The target was a dihydrolipoamide acyltransferase from an unclassified Mycobacterium, or possibly one domain of it. The site was a surface of strands and loops where acidic side chains lay among small hydrophobic patches, and the binder was an antibody Fv.

Target sequence: MPFVYKIKIPKLGMAVEAATLSAWLVEDGQTIAAGEPLYVAATDKVDQEITSPVSGVVKLIGVVEENYPAGTLIAEITAQ

Starting Fv: VH: QVQLQESGPGLVAPSQSLSITCTVSGFSLTSYRVNWVRQPPGKGLEWLGMITIRGKTKYNSALKSRLSISKDNSKSQVFLKMNSLHTDDTARYYCARVKLLSMDYWGQGTTLTVSS VL: DIVLTQSPASLSASVGETVTITCRASGNNRRNLAWYQQKQGKSPQLLVYYAKRLADGVPSRFSGSGSGTQYSLKINSLQPDDFGSYYCQHEKSGLWTFGGGTKLEIK

Modelled complex:
């Protein structure tokens, strides 16, 4: 059975409650390998490349330029 | 099919204003940012400005006082206005879709000549 | 503000040769660098994004590399269709910058 990994916007610092989804580095429906760059998240102080924790097919949910609270679902990756 | 197409006046006198329209198809302006880029004859690419998904604008600092970018999401159009034209503004003007921290689709460009 | 310095400004090469074009950034751009090809009379086309990722449909004989302040575009086994101009590009915080370009001409 395929497992769907939930990709959530991270907490980029101890006092940082939200981050902006600055860019997707893959297209919707693309297959990504574990450890490959998936997106860029940003705060006023930090831009951070976020890698995929798993290999699989990506479904993009989050919208570029949106500021999301930490923990918000922004993508799913379906492992095979 | 993603497409962008620029439409402008072609020839304009100095001190006048330019209006160029970028009409897009195959994607929504509510999902992608758009850049304006120009290229003088025989020279390199120069970024002019960007309009974001939310309608905010960023401009090349050297040109900011003369530029205005806006859009109409329902008409799939992005507008570039430039005031106080100089002959140095003679160039091919492009709009381009922003994706992947780059510009993945470009219009064919429209030529503006600023001449007496 | 990051300034991009491309070199060489022009380059002559023969079909079948391998060439390398460089782009130096004035500050660390964290691999946020793209490469474009522009053939005479045509619009630019994206070749490489995020330093080394090929855009859709770009032949694998193109490759991007680099990090920090030094980036390169390598073209293996030049084809007649590869002659034209090449530009690097950086983006930070909604502000975009191009390199000065490299004209690749047939020898």

Binder residues are marked HC (heavy chain) or LC (light chain), and numbering is sequential along each chain. All structures and binding outcomes here were computed predictions, and none was measured. The starting Fv was modelled with its HC loops around target Leu25, Glu27 and Glu65, and its LC loops around target Glu36, Pro37 and Glu49. Each mutant was made from, and compared with, the best design so far, called the parent.

## Mutant 1: CDR-L2

LC Tyr50→His replaced a ring that lay against target Leu25, Pro37 and Glu49 and hydrogen-bonded to that glutamate. The mutant was predicted to bind worse and was dropped. It gave no reliable pose, but the shorter, more polar histidine probably could not both cover the patch and reach the carboxylate.

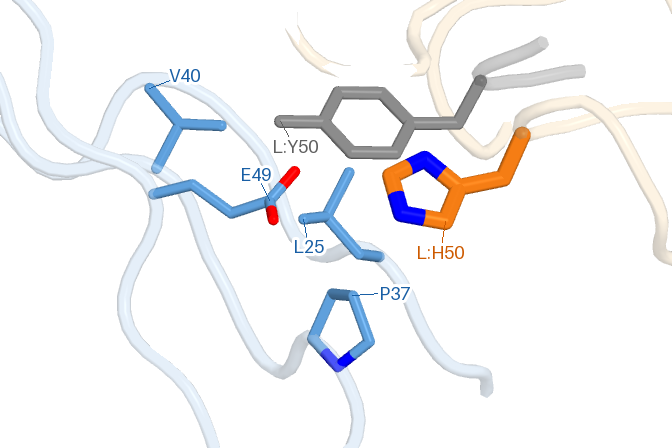
LC Tyr50→His with target Leu25, Pro37, Val40 and Glu49, showing the old side chain in gray, the new one in orange and the target residues in blue. The close-ups each come from a single predicted structure, whose polar contacts are dashed; some don't hold up in repeat predictions, and the text doesn't count them.

## Mutant 2: CDR-H2

HC Thr52→His changed a small residue resting against target Glu65. The calculation strongly disfavored it, and the parent stayed. The complex could not be modelled with confidence, though one possibility is that an imidazole crowded the loop where it approached the glutamate.

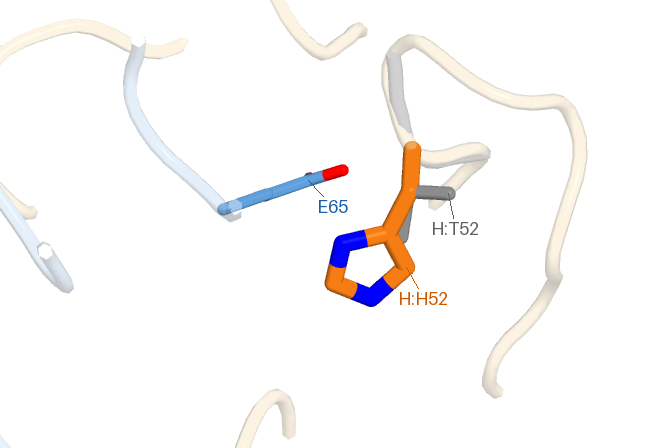
HC Thr52→His beside target Glu65, with the mutant laid onto the parent's pose.

## Mutant 3: CDR-H2 and CDR-L3

In HC Arg54→Lys + LC Ser93→Phe, the arginine had formed a salt bridge with target Glu66, while the serine had no consistent partner. This mutant was predicted to bind better and became the parent.

The lysine kept the salt bridge and added a backbone hydrogen bond to target Glu65, and the phenylalanine settled against target Asp47. Either the extra hydrogen bond or the newly covered surface could have helped, and the two were not tested separately.

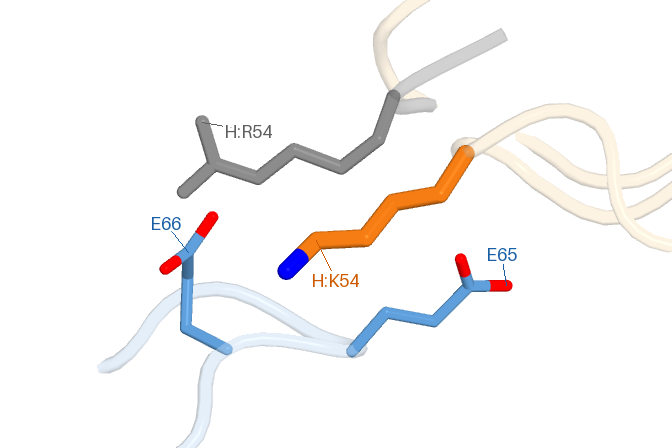
HC Arg54→Lys with target Glu65 and Glu66.

## Mutant 4: CDR-L2 and CDR-L3

LC Tyr50→Val + LC Phe93→Asp exchanged two aromatic residues, the first on target Leu25, Pro37 and Glu49, the second on target Asp47. Predicted binding was far worse, so neither substitution was kept. No dependable pose emerged. Valine lacks tyrosine's reach and hydroxyl, and aspartate would have brought a negative charge near target Asp47, so both may have contributed.

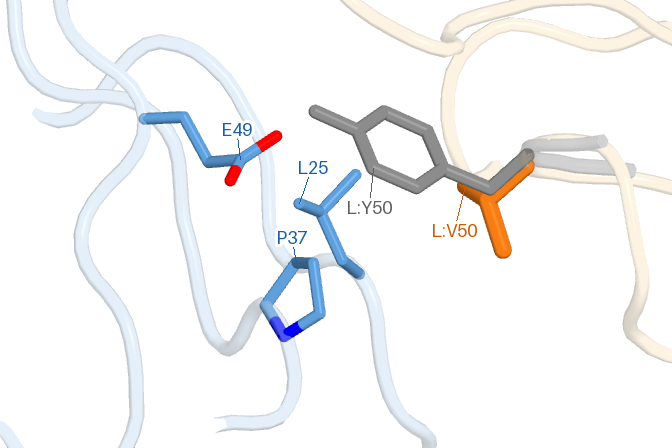
LC Tyr50→Val with target Leu25, Pro37 and Glu49, the mutant laid onto the parent's pose.

## Mutant 5: CDR-H3 and CDR-L2

HC Leu100→Val + LC Tyr50→His altered the leucine touching target Leu25 and Val26, along with the tyrosine spanning target Leu25, Pro37 and Glu49. The pair was heavily disfavored by the calculation and was discarded. Its pose was too uncertain to interpret. The histidine had already been disfavored alone, and shortening the leucine may have uncovered more of the same hydrophobic patch.

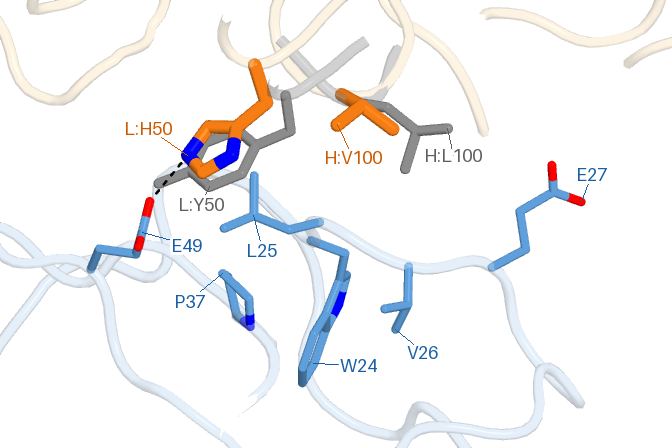
HC Leu100→Val + LC Tyr50→His with target Trp24, Leu25, Val26, Glu27, Pro37 and Glu49.

## Mutant 6: CDR-H3 and CDR-L3

HC Lys99→Arg + LC Phe93→Arg replaced a lysine salt-bridged to target Glu27 and the ring lying on target Asp47. Predicted binding was about the same, and the parent was retained.

HC Arg99 kept the bridge and packed against the glutamate. LC Arg93 paired with target Asp47 and hydrogen-bonded to the backbone of target Thr43 and Asp44, but LC Arg30 lost its own bridge to that aspartate. One arginine may simply have taken over the other's partner.

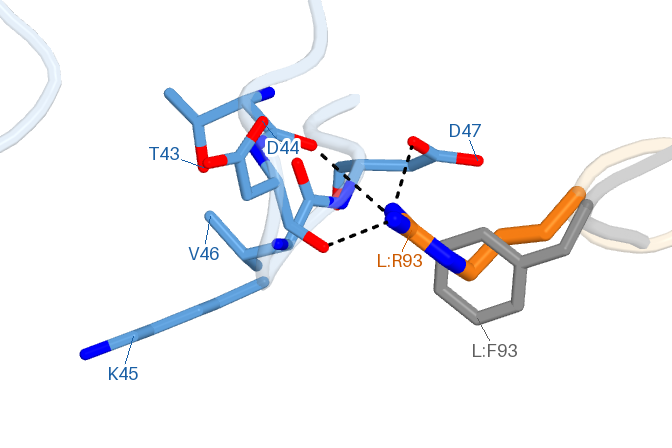
LC Phe93→Arg with target Thr43, Asp44, Lys45, Val46 and Asp47.

## Mutant 7: LC framework

LC Tyr49→His changed a framework residue that only grazed target Leu25 and Gln30. The calculation favored it, and it was carried forward.

The histidine itself made no lasting contact with the target. Elsewhere, HC Lys54 came to rest on target Glu65 and LC Lys92 on target Asp47, while HC Ile53 left target Val64 and LC Glu91 drew near the like charge of target Asp47. The Fv may have settled a little differently, but these mixed changes did not clearly explain the gain.

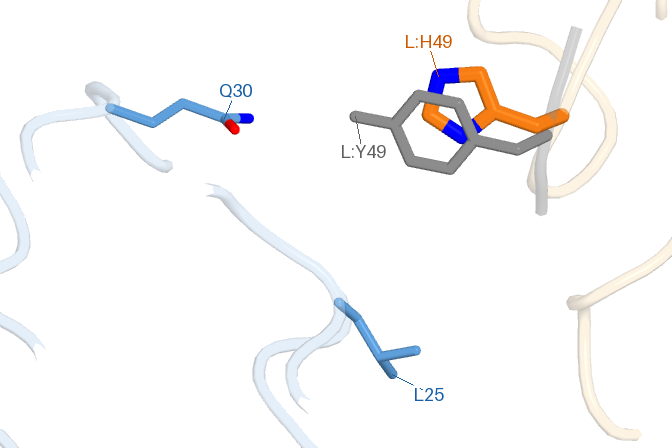
LC Tyr49→His with target Leu25 and Gln30.

## Mutant 8: CDR-H3 and CDR-L1

In HC Leu101→Tyr + LC Arg30→Lys, the leucine had sat on target Ala23 and Leu25, and the arginine had touched target Val40 and Glu49 while bridging to Asp47. The mutant was predicted to bind much worse and was set aside. It could not be placed reliably. Tyrosine may have been too bulky, or lysine unable to reproduce the arginine's spread of contacts.

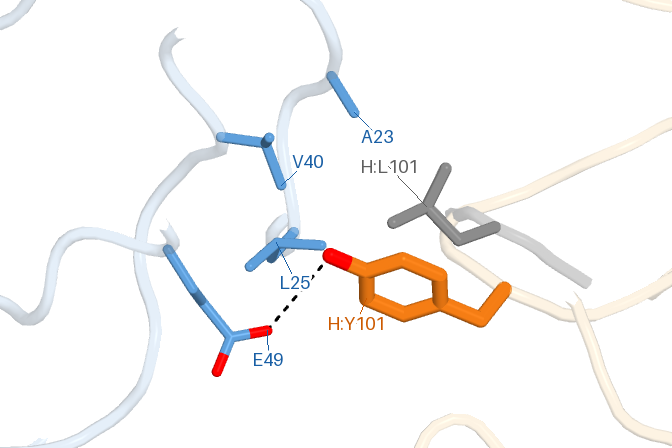
HC Leu101→Tyr with target Ala23, Leu25, Val40 and Glu49.

## Mutant 9: CDR-L2 and CDR-L3

Next came LC Arg53→Met + LC Phe93→Arg. The old arginine had bridged to target Glu36 and hydrogen-bonded to the backbone of target Leu25. The phenylalanine had covered target Lys45, Val46 and Asp47, with a backbone hydrogen bond to the last. The calculation disfavored the pair, leaving the parent in place.

LC Met53 found no stable contact, while LC Arg93 repeated its interactions from mutant 6. Because that earlier mutant was roughly neutral, the lost bridge to target Glu36 was the likelier cause, although it was not isolated.

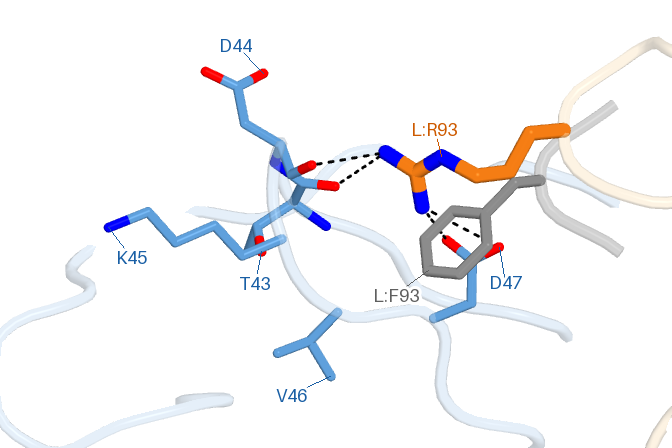
LC Phe93→Arg beside target Thr43 through Asp47.

## Mutant 10: CDR-L3

LC Glu91→Lys reversed a negative charge lying close to target Asp47. The prediction was essentially unchanged, and the substitution was not adopted.

The lysine bridged to target Glu65 and hydrogen-bonded to the backbone of target Ser22. The HC gained some packing nearby, but HC Ile53 lost both its packing and its backbone hydrogen bond to target Glu65, so gains and losses apparently cancelled.

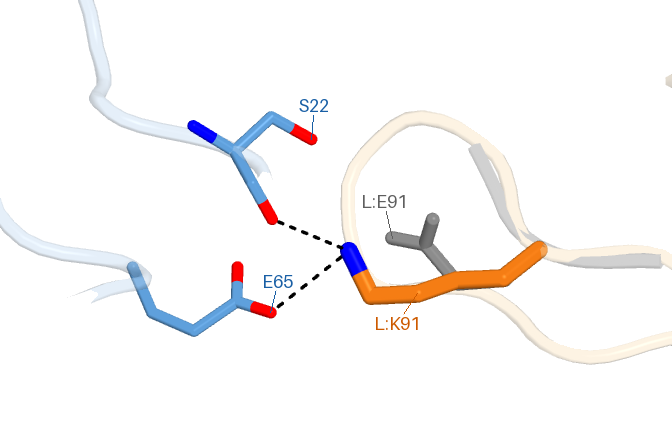
LC Glu91→Lys with target Ser22 and Glu65, the parent laid onto the mutant's pose.

## Mutant 11: CDR-L1

LC Arg31→Asn replaced a side chain that leaned on target Pro37 and formed a salt bridge with target Glu49. This one was predicted to bind worse and went no further. The asparagine had no persistent contact, and neighboring LC Arg30 stopped packing against the same glutamate. The position seemed to need length, positive charge or both.

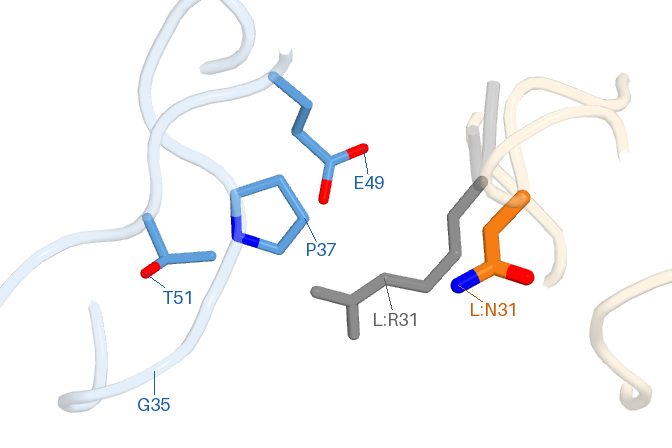
LC Arg31→Asn with target Gly35, Pro37, Glu49 and Thr51.

## Mutant 12: CDR-H2

HC Lys54→Asn changed the residue that packed against and hydrogen-bonded to target Glu65 while bridging to target Glu66. It was strongly disfavored by the calculation, so the lysine stayed. There was no trustworthy pose to inspect. Arginine and lysine had both made the salt bridge, which suggested that a short, neutral amide was a poor match for these adjacent carboxylates.

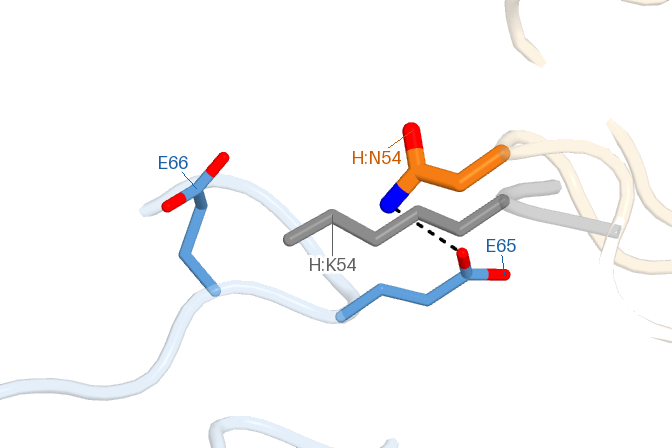
HC Lys54→Asn with target Glu65 and Glu66.

## Mutant 13: CDR-H3

HC Leu100→Phe replaced the leucine on target Leu25 and Val26. The mutant was predicted to bind better and took over as parent. The ring kept both contacts and extended to target Trp24 and Glu27. Broader coverage of this largely hydrophobic stretch probably outweighed the packing lost by HC Lys99 and LC Lys92.

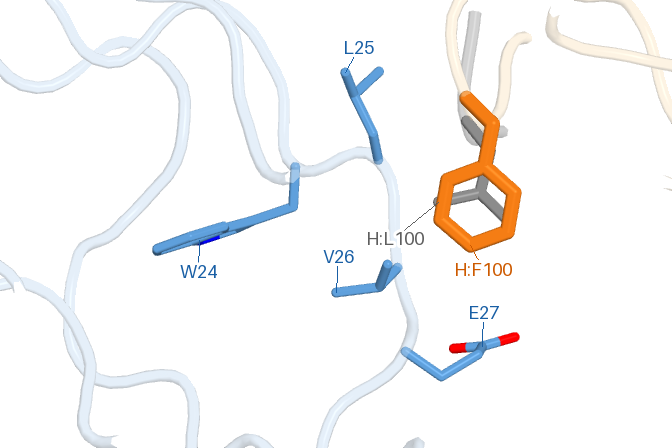
HC Leu100→Phe with target Trp24, Leu25, Val26 and Glu27.

## Mutant 14: CDR-H3

HC Phe100→Ala changed the residue now spanning target Trp24 through Glu27. Far worse binding was predicted, and the phenylalanine was kept. Alanine merely brushed target Ala23 and Trp24, and HC Arg33 and HC Lys54 each lost a hydrogen bond to the target backbone. The progression from alanine through leucine to phenylalanine suggested that hydrophobic bulk here helped seat the HC.

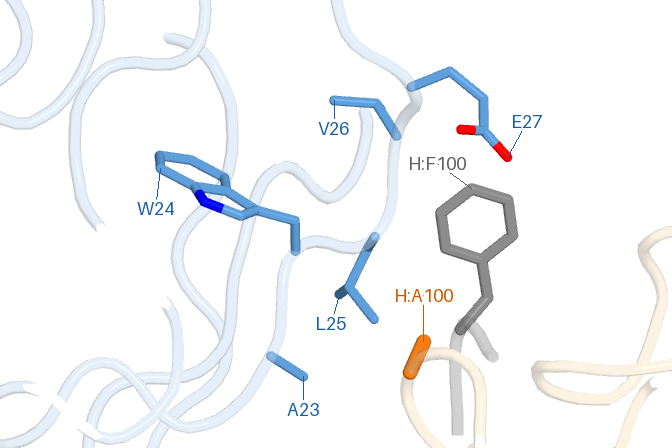
HC Phe100→Ala with target Ala23 through Glu27.

## Mutant 15: CDR-H2 and CDR-L1

HC Thr52→Asp + LC Asn29→Asp altered two residues that, in this parent, lightly touched target Glu65 and Asp47, respectively. The calculation disfavored the mutant by a wide margin, and it was dropped.

HC Asp52 pressed against the like-charged target Glu65, and HC Lys54 lost its packing and a hydrogen bond there. LC Asp29 made no regular contact. Repulsion from the acidic surface was a plausible cause, though the share of each substitution was unknown.

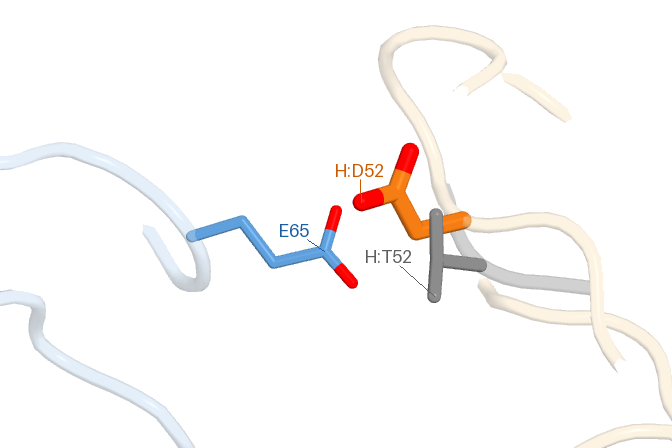
HC Thr52→Asp beside target Glu65.

## Mutant 16: CDR-L3

LC Glu91→Lys was tried on the parent carrying HC Phe100, where the glutamate still lay near target Asp47. The calculation showed no real preference, and the parent stood. The lysine bridged to target Glu65 and hydrogen-bonded to target Ser22, but HC Ile53 and HC Lys54 lost backbone hydrogen bonds to that glutamate. As before, it seemed to redistribute interactions around an already engaged residue.

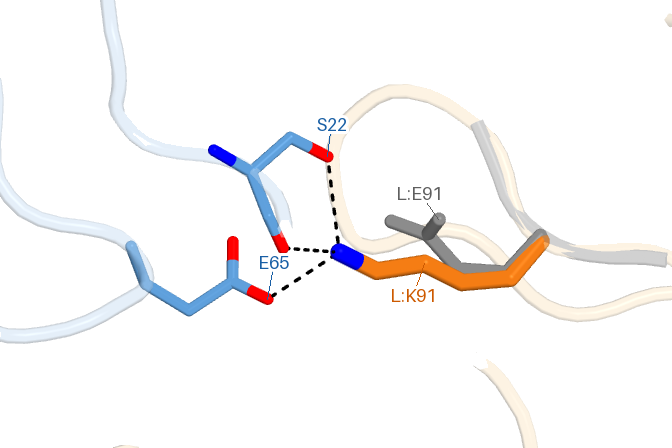
LC Glu91→Lys beside target Ser22 and Glu65, with the parent superimposed on the mutant's pose.

## The final design

The best design was mutant 13, which differed from the start by HC Arg54→Lys + HC Leu100→Phe + LC Tyr49→His + LC Ser93→Phe. It was predicted to bind far better than the starting Fv, and its interface was modelled with confidence.

Final Fv: VH: QVQLQESGPGLVAPSQSLSITCTVSGFSLTSYRVNWVRQPPGKGLEWLGMITIKGKTKYNSALKSRLSISKDNSKSQVFLKMNSLHTDDTARYYCARVKFLSMDYWGQGTTLTVSS VL: DIVLTQSPASLSASVGETVTITCRASGNNRRNLAWYQQKQGKSPQLLVHYAKRLADGVPSRFSGSGSGTQYSLKINSLQPDDFGSYYCQHEKFGLWTFGGGTKLEIK

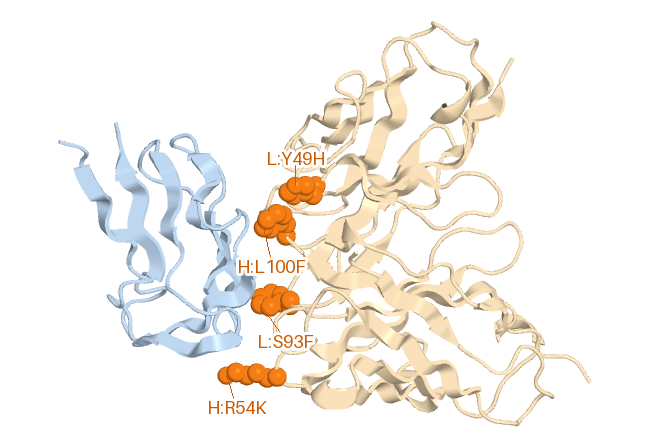
The whole final complex, with the target in pale blue, the binder in pale orange and the side chains that differ from the start as orange spheres.

## What the predictions favored

The predictions favored hydrophobic cover around target Leu25: a large ring at HC 100 and tyrosine at LC 50, with HC Leu101 alongside. Phenylalanine at LC 93 covered a second patch, target Lys45 through Asp47, although its benefit was never isolated. Histidine was preferred to tyrosine at LC 49, apparently through an indirect effect.

Around this packing, the favored designs met the target's carboxylates with long, positive side chains. HC Arg33 paired with target Glu65, HC Lys54 with Glu66 and HC Lys99 with Glu27. LC Arg30 paired with target Asp47, LC Arg31 with Glu49, and LC Lys52 and LC Arg53 with Glu36.

The calculations argued against shrinking HC 100 or LC 50, putting short neutral residues at HC 54 or LC 31, and placing histidine at HC 52. On the weaker evidence of paired substitutions, they also argued against enlarging HC Leu101, neutralizing LC Arg53 and adding acids near target Glu65 or Asp47. Further positive charge brought no predicted gain where its new contacts came at the expense of existing ones.